# Nanobody side chains at the surface of BL0935

The target was the UPF0102 protein BL0935 from Bifidobacterium longum.

Target sequence: MGDRNLTPKQFGALGEQYAAAWLEEHGWTTLSRNWHTRYGELDIVMLNPEYTVVFVEVKSRRSMHYGYPQEAITPAKQHNLRKAACDWLLDRRNRVPHSAVRFDVVTIVLRVGRPLVHHIENAF

Starting nanobody, numbered sequentially along the chain: QLQLVESGGGLVQAGGSMRLSCAASGSIVGYMMGWHRQAPGKQRELVAAISDNLGFEDDSVKGRFTISRDNTKNTVYLQMNSLKVEDTAVYYCARLSNYPSSYDYWGQGTQVTVSS

Backbone model:
């Protein structure tokens, strides 16, 4: 699966699919995927076992040359993701009971064999 | 039944500031809270909303209004700065429903009047 001939869009979609499945195996529930708003797209919205709504930004890579800087989200993108999250929460279809809201980053390294997962909680 | 009581409204000159408060008779934890307003002859519109510590202010008031909440006091605030005459309205606090309920709770409203 992590085939070297994928387009950038296909490659990103595989990473997102893997991240959602990986989080689900850890007891999380997927609420939305690829939710479009006027402020941008939310990659994955999850409810974790502690009733936190988690907005997960997914980064897909073919290698992990350096483990930390590529997980950073620019302040401008952070602002837009916060606005998108509010838009998501305001939609009546998405109003679920929750005790907290959080933004995480998941990096998926697609390689030969099993993908590597790096999960940063409370990324911003 | 949950009750929401707004306070802090009144008359203010354009360019001035005002802080609205909304006291809830019960817990607001787990709910999105909102401030709405209704100007004469207009429909009620969302001004700001907040879930946990994540706040949203409508583009019409962006940079001028800020929503916040204090769960220990079951209270929501709206800080209004750089007020304009077009901000004149009755401001309502709401506790927005969670699925599957469609019933939002509303306060009685507080009048904000901005004079030129």
């Amino acid at each position: 699966m992590g085939d070297r001939n994928l387009t950038p869009k296909q490659f990103g979609a595989l990473g997102e699919q893997y991240a959602a499945a990986w989080l689900e195996e850890h007891g999380w529930t997927t609420l939305s995927r690829n939710w479009h708003t006027r402020y941008g797209e939310l990659d994955i919205v999850m409810l974790n076992p502690e009733y936190t709504v988690v907005f997960v930004e997914v980064k897909s890579r073919r290698s992990m040359h350096y483990g930390y800087p590529q997980e950073a989200i620019t302040p401008a993108k952070q602002h837009n993701l916060r606005k998108a999250a509010c838009d998501w929460l305001l939609d009546r279809r998405n109003r679920v009971p929750h005790s907290a809201v959080r933004f995480d980053v998941v990096t998926i390294v697609l390689r030969v064999g099993r993908p590597l997962v790096h999960h940063i909680e409370n990324a911003f | 039944q949950l009750q929401l009581v707004e306070s802090g409204g009144g008359l203010v000159q354009a360019g001035g500031s005002m802080r609205l408060s909304c006291a809830a008779s019960g817990s607001i934890v787990g709910y999105m809270m909102g401030w709405h307003r209704q100007a004469p002859g207009k429909q009620r519109e969302l001004v700001a909303a907040i879930s946990d510590n994540l706040g949203f202010e409508d583009d019409s008031v962006k940079g001028r209004f800020t929503i916040s909440r204090d769960n220990t006091k079951n209270t929501v605030y709206l800080q209004m700065n750089s007020l304009k005459v077009e901000d004149t309205a009755v401001y309502y606090c709401a506790r927005l429903s969670n699925y599957p309920s469609s019933y939002d709770y509303w306060g009685q409203g507080t009048q904000v009047t901005v004079s030129s």

All structures and outcomes here were computed predictions, untested by experiment.

## Step 1. Ser97→Asp

With Ser97→Asp in the binder's CDR3, the modelled interface deteriorated. Serine had hydrogen-bonded to target Arg92. Aspartate instead made a backbone hydrogen bond to target Arg95, which lost its packing against binder Leu96. Nearby arginines were evidently not enough to make an acid useful here, and the starting design remained the reference, the best so far.

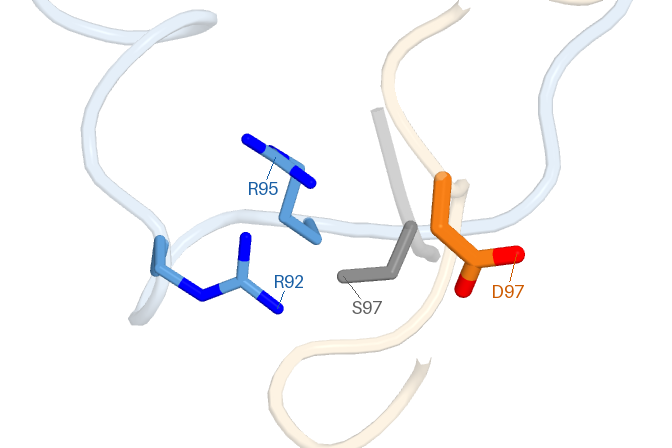
Ser97→Asp beside target Arg92 and Arg95, with the old side chain gray, the new one orange and target residues blue. These views use one predicted model apiece and draw its polar contacts as dashes; some don't hold up in repeat predictions, and the text doesn't count them.

## Step 2. Phe56→Trp

The CDR2 swap Phe56→Trp left the modelled interface about level. Either ring lay against Cys86 and Leu90 on a target helix. Binder Asp59 gained a salt bridge to target Arg38 while binder Leu96 lost contact with target Arg95, changes that may have offset each other. Phenylalanine stayed.

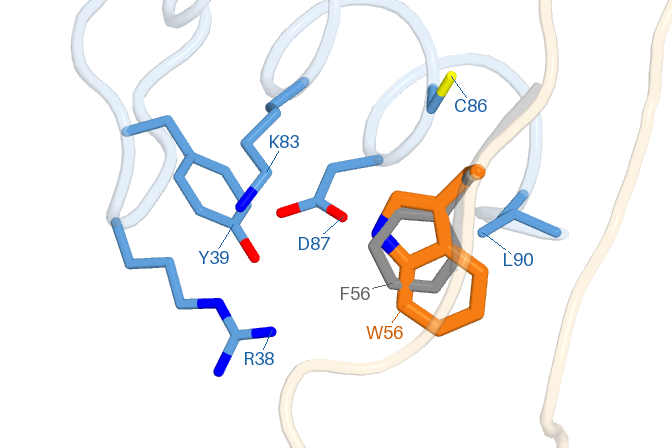
Phe56→Trp with target residues including Arg38, Cys86 and Leu90.

## Step 3. Tyr99→Asp

Tyr99→Asp, in CDR3, made little difference to the modelled interface. Tyrosine had shared a main-chain hydrogen bond with target Arg95, whereas aspartate only grazed target Arg92 and Arg95. The position seemed to contribute little at this stage, and the swap was not kept.

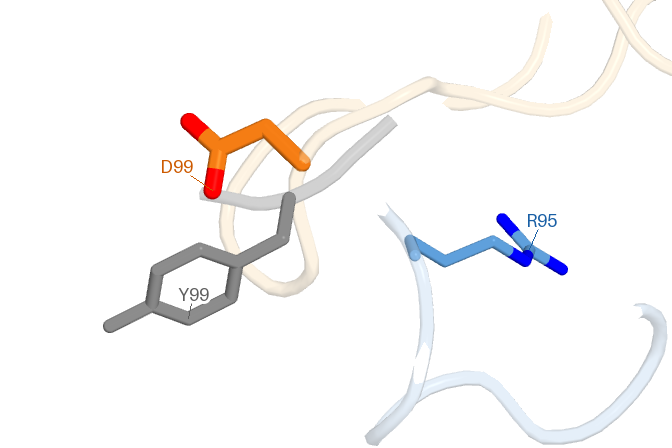
Tyr99→Asp beside target Arg95.

## Step 4. Leu54→Glu

After Leu54→Glu in CDR2, the modelled interface deteriorated sharply. Leucine had nestled among target Arg82, Ala85, Cys86, Val101 and Phe103, between helix and strand. With glutamate, the binder could not be placed reliably, probably because this largely nonpolar patch offered a carboxylate too little in exchange for its water. The reference stood.

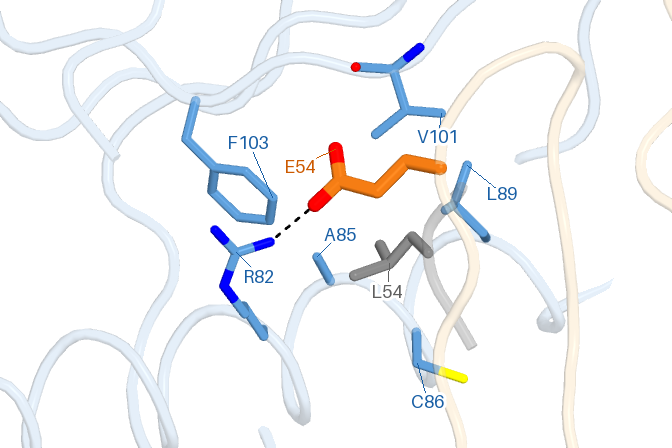
Leu54→Glu among target Arg82, Ala85, Cys86, Leu89, Val101 and Phe103.

## Step 5. Gly55→Tyr

Gly55→Tyr in CDR2 produced no appreciable change in the quality of the modelled interface. Like glycine, the ring only skimmed target Cys86. Binder Ser51, Asp52 and Phe56 lost contacts with target His98, Ala100 and Leu90, respectively, at no evident net cost. Glycine was retained.

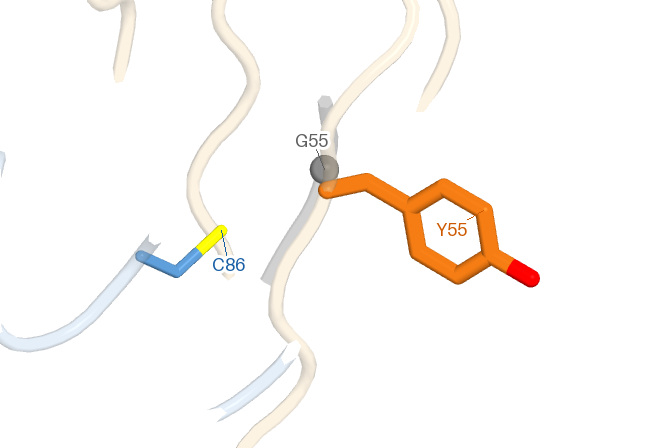
Gly55→Tyr near target Cys86.

## Step 6. Leu54→Thr

With Leu54→Thr in CDR2, the modelled interface improved, and this variant became the reference. Threonine gave up leucine's extensive packing and only brushed target Arg82 and Val101.

The gains lay elsewhere: binder Phe56 met target Leu89, and framework Asp59 hydrogen-bonded to target His79 and leaned against target Lys83. Meanwhile, binder Asp52 lost its hydrogen bond to the backbone of target Val101, and binder Phe56 and Leu96 parted from target Leu90 and Arg95, respectively. A smaller, uncharged side chain may have let the neighbouring segment settle more favorably along the helix.

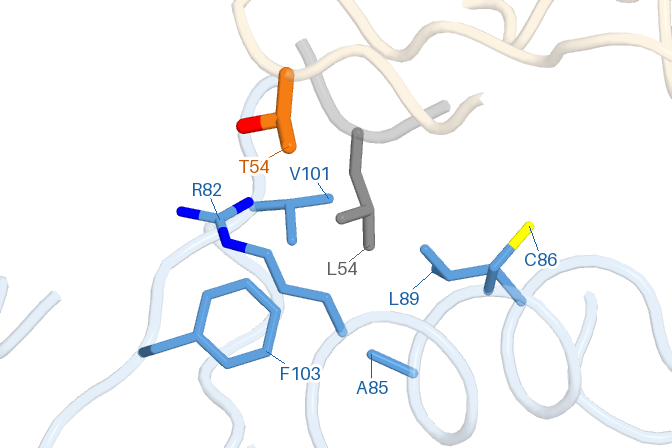
Leu54→Thr with target residues including Arg82, Cys86, Val101 and Phe103.

## Step 7. Ser102→Pro

Ser102→Pro in CDR3 made the modelled interface deteriorate greatly and was dropped. The backbone hydrogen bond to target Arg92 survived, and binder Leu96 and Tyr99 regained contacts with target Arg95. However, binder Asn98 lost its main-chain bond to target Val96, and binder Leu46 and Tyr99 separated from target Leu90 and Pro97, respectively. Proline's restricted backbone probably reshaped the loop.

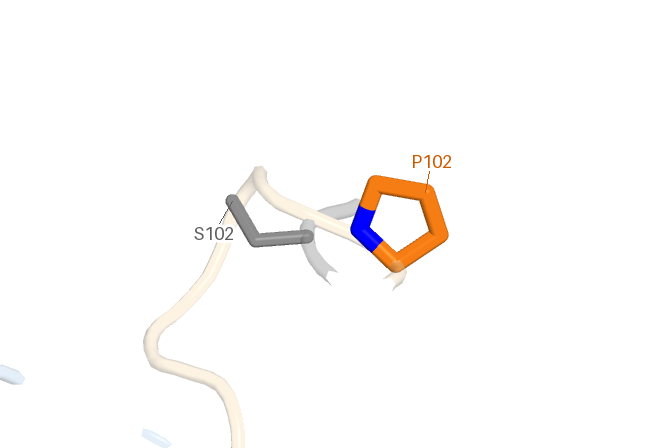
Ser102→Pro, with no target residue near enough to be drawn.

## Step 8. Ser97→Val

The CDR3 swap Ser97→Val brought a severe deterioration of the modelled interface. In the reference, serine hydrogen-bonded to target Arg95 through both backbone and side chain; valine yielded no dependable binding arrangement. Loss of the hydroxyl, added branching or both could have been responsible. Serine stayed.

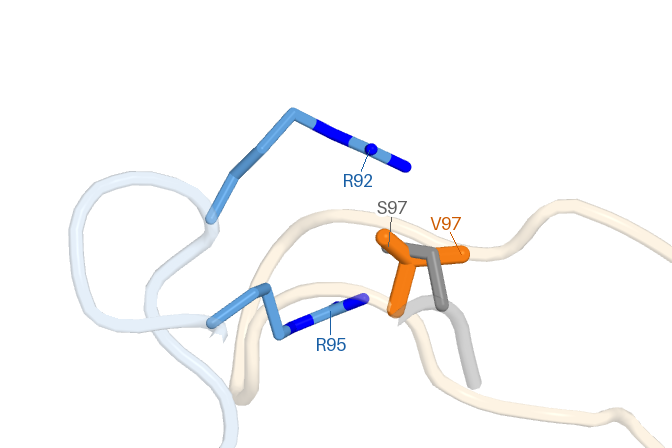
Ser97→Val laid onto the reference pose, beside target Arg92 and Arg95.

## Step 9. Ala49→Ile

Following Ala49→Ile in CDR2, the modelled interface deteriorated markedly. Alanine had scarcely reached target Leu90. Isoleucine pressed against target Cys86, Leu89 and Leu90, but the binder sat differently, suggesting that the extra bulk did not fit the earlier arrangement. The swap was discarded despite its richer local packing.

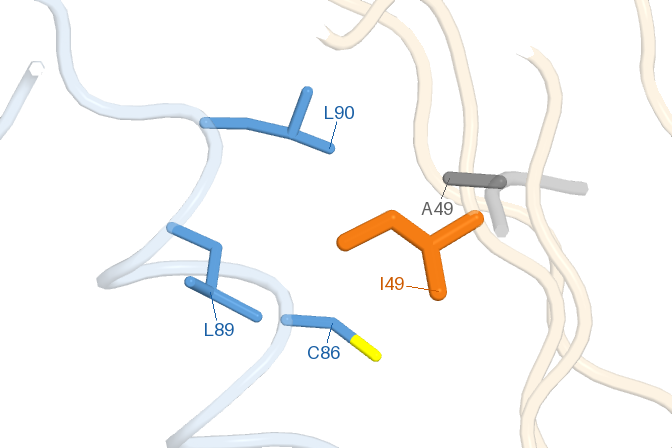
Ala49→Ile with target Cys86, Leu89 and Leu90.

## Step 10. Ser102→Asp

With Ser102→Asp in CDR3, the modelled interface held roughly steady, and the reference was unchanged. Both residues hydrogen-bonded to target Arg92 through the backbone. Taken with the proline result, this suggested that main-chain geometry mattered more here than side-chain charge.

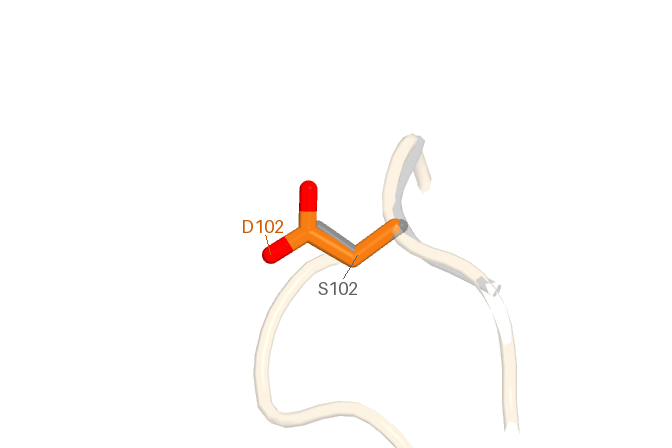
Ser102→Asp, with no target residue within drawing range.

## Step 11. Thr54→Asp

Thr54→Asp in CDR2 caused the modelled interface to deteriorate steeply. Threonine's light contact with target Arg82 and Val101 gave way to a complex too uncertain to interpret. Since aspartate is close to threonine in size and glutamate had fared similarly, negative charge was the likely cause. Threonine remained.

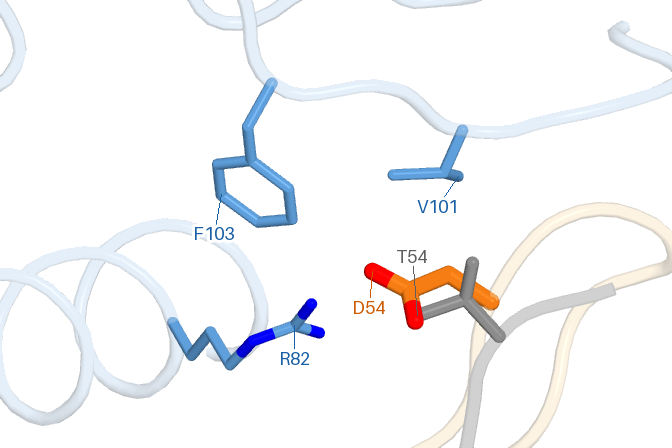
Thr54→Asp laid onto the reference pose, with target Arg82, Val101 and Phe103.

## Step 12. Pro100→Arg

On the CDR3 swap Pro100→Arg, the modelled interface deteriorated drastically. Proline had rested against target Arg92 and Arg95, with a backbone hydrogen bond to the former. The variant had no reliable placement, plausibly because arginine loosened the loop and brought like charges together. Proline was kept.

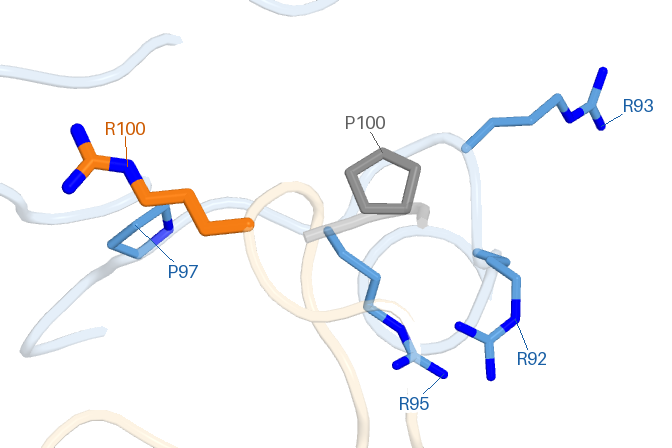
Pro100→Arg laid onto the reference pose, with target Arg92, Arg93, Arg95 and Pro97.

## Step 13. Leu96→Tyr

Leu96→Tyr in CDR3 improved the modelled interface and joined Thr54 in the reference. Leucine had made only glancing contact with target Leu90 and Arg95, whereas tyrosine packed against both. Its longer, flat side chain seemed suited to spanning a hydrocarbon surface and an arginine. In CDR2, binder Gly55 also gained a backbone hydrogen bond to target Arg82.

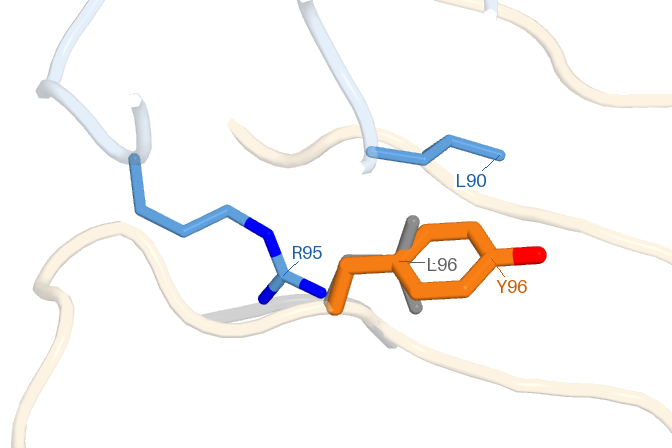
Leu96→Tyr with target Leu90 and Arg95.

## Step 14. Tyr96→Glu

With Tyr96→Glu at the same position, the modelled interface deteriorated severely. Without the ring against target Leu90 and Arg95, no trustworthy complex emerged. Although glutamate can pair with arginine, this site apparently needed the nonpolar surface that leucine and tyrosine offered. The reference kept tyrosine.

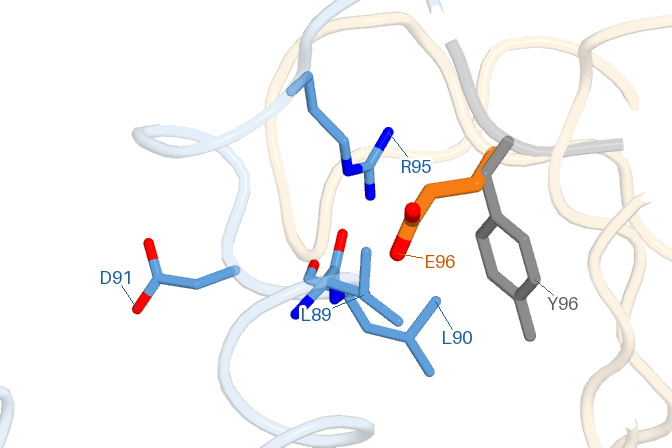
Tyr96→Glu laid onto the reference pose, with target Leu89, Leu90, Asp91 and Arg95.

## Step 15. Ser97→Tyr

After Ser97→Tyr in CDR3, the modelled interface deteriorated. Serine's hydrogen bonds to target Arg95 disappeared as the binder took another pose, with tyrosine against target Asn5 and Arg62 and backbone-bonded to the latter. Serine stayed; its advantage over aspartate, valine and tyrosine suggested a preference for a small, neutral hydrogen-bonding residue.

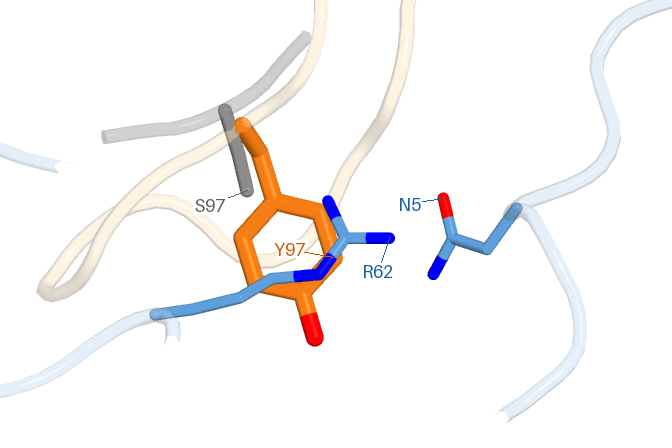
Ser97→Tyr with target Asn5 and Arg62, the reference binder laid onto the variant's pose.

## Step 16. Phe56→Leu

Phe56→Leu in CDR2 led to a large deterioration of the modelled interface and was set aside. Phenylalanine had covered target Arg82, Cys86 and Leu89 along the helix, while leucine left the binder's position unresolved. Tryptophan had been tolerated in the starting design, so a broad aromatic face probably mattered beyond hydrophobicity alone.

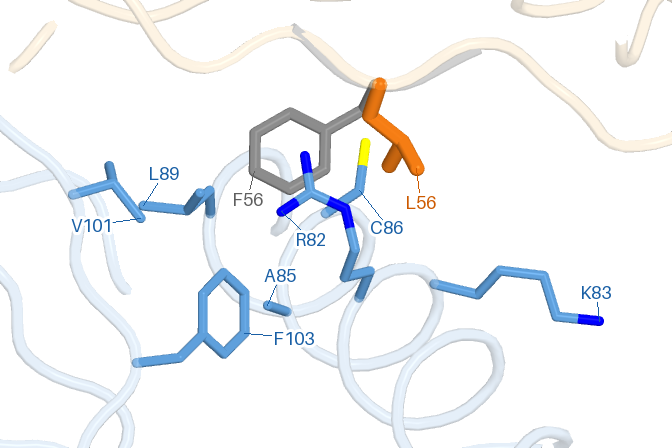
Phe56→Leu laid onto the reference pose, with target residues including Arg82, Cys86 and Leu89.

## Step 17. Asn98→Tyr

With Asn98→Tyr in CDR3, the modelled interface deteriorated sharply. Both residues made a main-chain hydrogen bond with target Val96 and lay against target Pro97. Binder Ser51 and Pro100 lost packing with target Val101 and Arg95, respectively, but the contacts did not readily explain so large an effect. Asparagine remained.

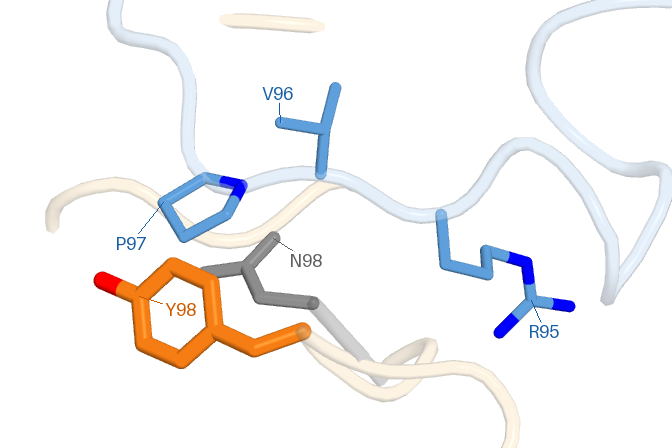
Asn98→Tyr beside target Arg95, Val96 and Pro97.

## Step 18. Tyr99→Glu

Tyr99→Glu in CDR3 made the modelled interface deteriorate and was not adopted. Tyrosine had rested on target Pro97; glutamate only grazed target Arg62. The binder shifted, separating its Gly55 from target Arg82 and its Tyr96 from target Arg95. An acid had been tolerated here in step 3, perhaps because the ring was not yet packed against target Pro97.

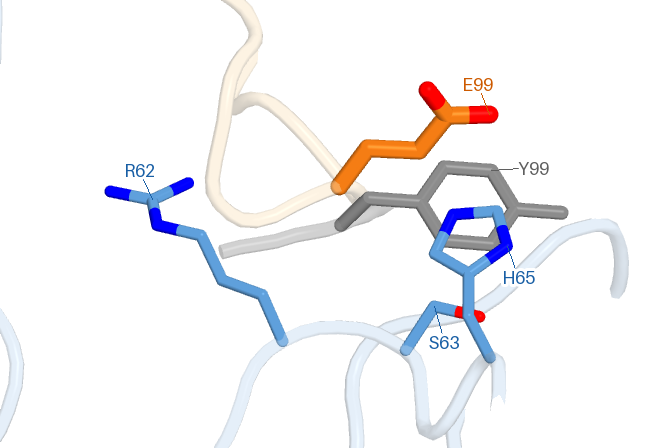
Tyr99→Glu with target Arg62, Ser63 and His65, the reference binder laid onto the variant's pose.

## The resulting design and the target's preferences

The best design carried Leu54→Thr and Leu96→Tyr. Its modelled interface was greatly improved over the start and was predicted with confidence.

Final sequence: QLQLVESGGGLVQAGGSMRLSCAASGSIVGYMMGWHRQAPGKQRELVAAISDNTGFEDDSVKGRFTISRDNTKNTVYLQMNSLKVEDTAVYYCARYSNYPSSYDYWGQGTQVTVSS

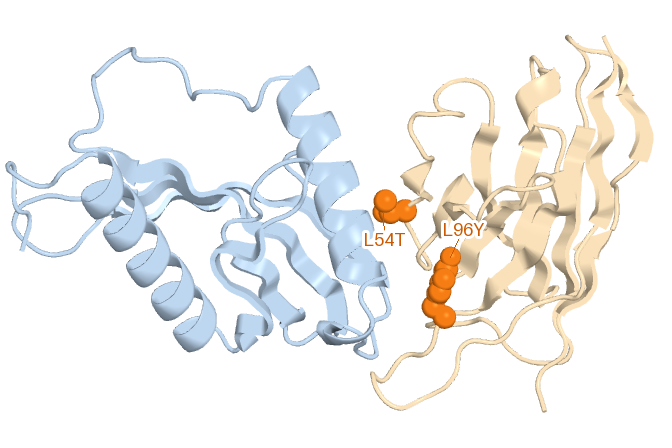
The final complex, with the target pale blue, the binder pale orange and the side chains from Leu54→Thr and Leu96→Tyr as orange spheres.

Along the target's helical surface, the predictions favored aromatic binder residues: Phe56 over target Arg82, Cys86 and Leu89, and Tyr96 spanning target Leu90 and the adjoining loop's Arg95. Binder Met32 and Leu46 added nonpolar packing, and binder Asp59 formed a salt bridge with target Lys83. Beside target Val101, small, neutral Thr54 fared best.

In CDR3, they favored small, polar Ser97 bonded to target Arg95, Asn98 and Tyr99 against target Pro97, and Pro100 against target Arg92 and Arg95, both of which paired with binder Asp104.

They disfavored acids at binder positions 54, 96 and 97, and at 99 in the final design, along with extra bulk at 49, 97 or 98, leucine at 56, arginine at 100 and proline at 102. Despite the site's many arginines, no added acid helped; the predictions favored uncharged side chains that fitted the surface.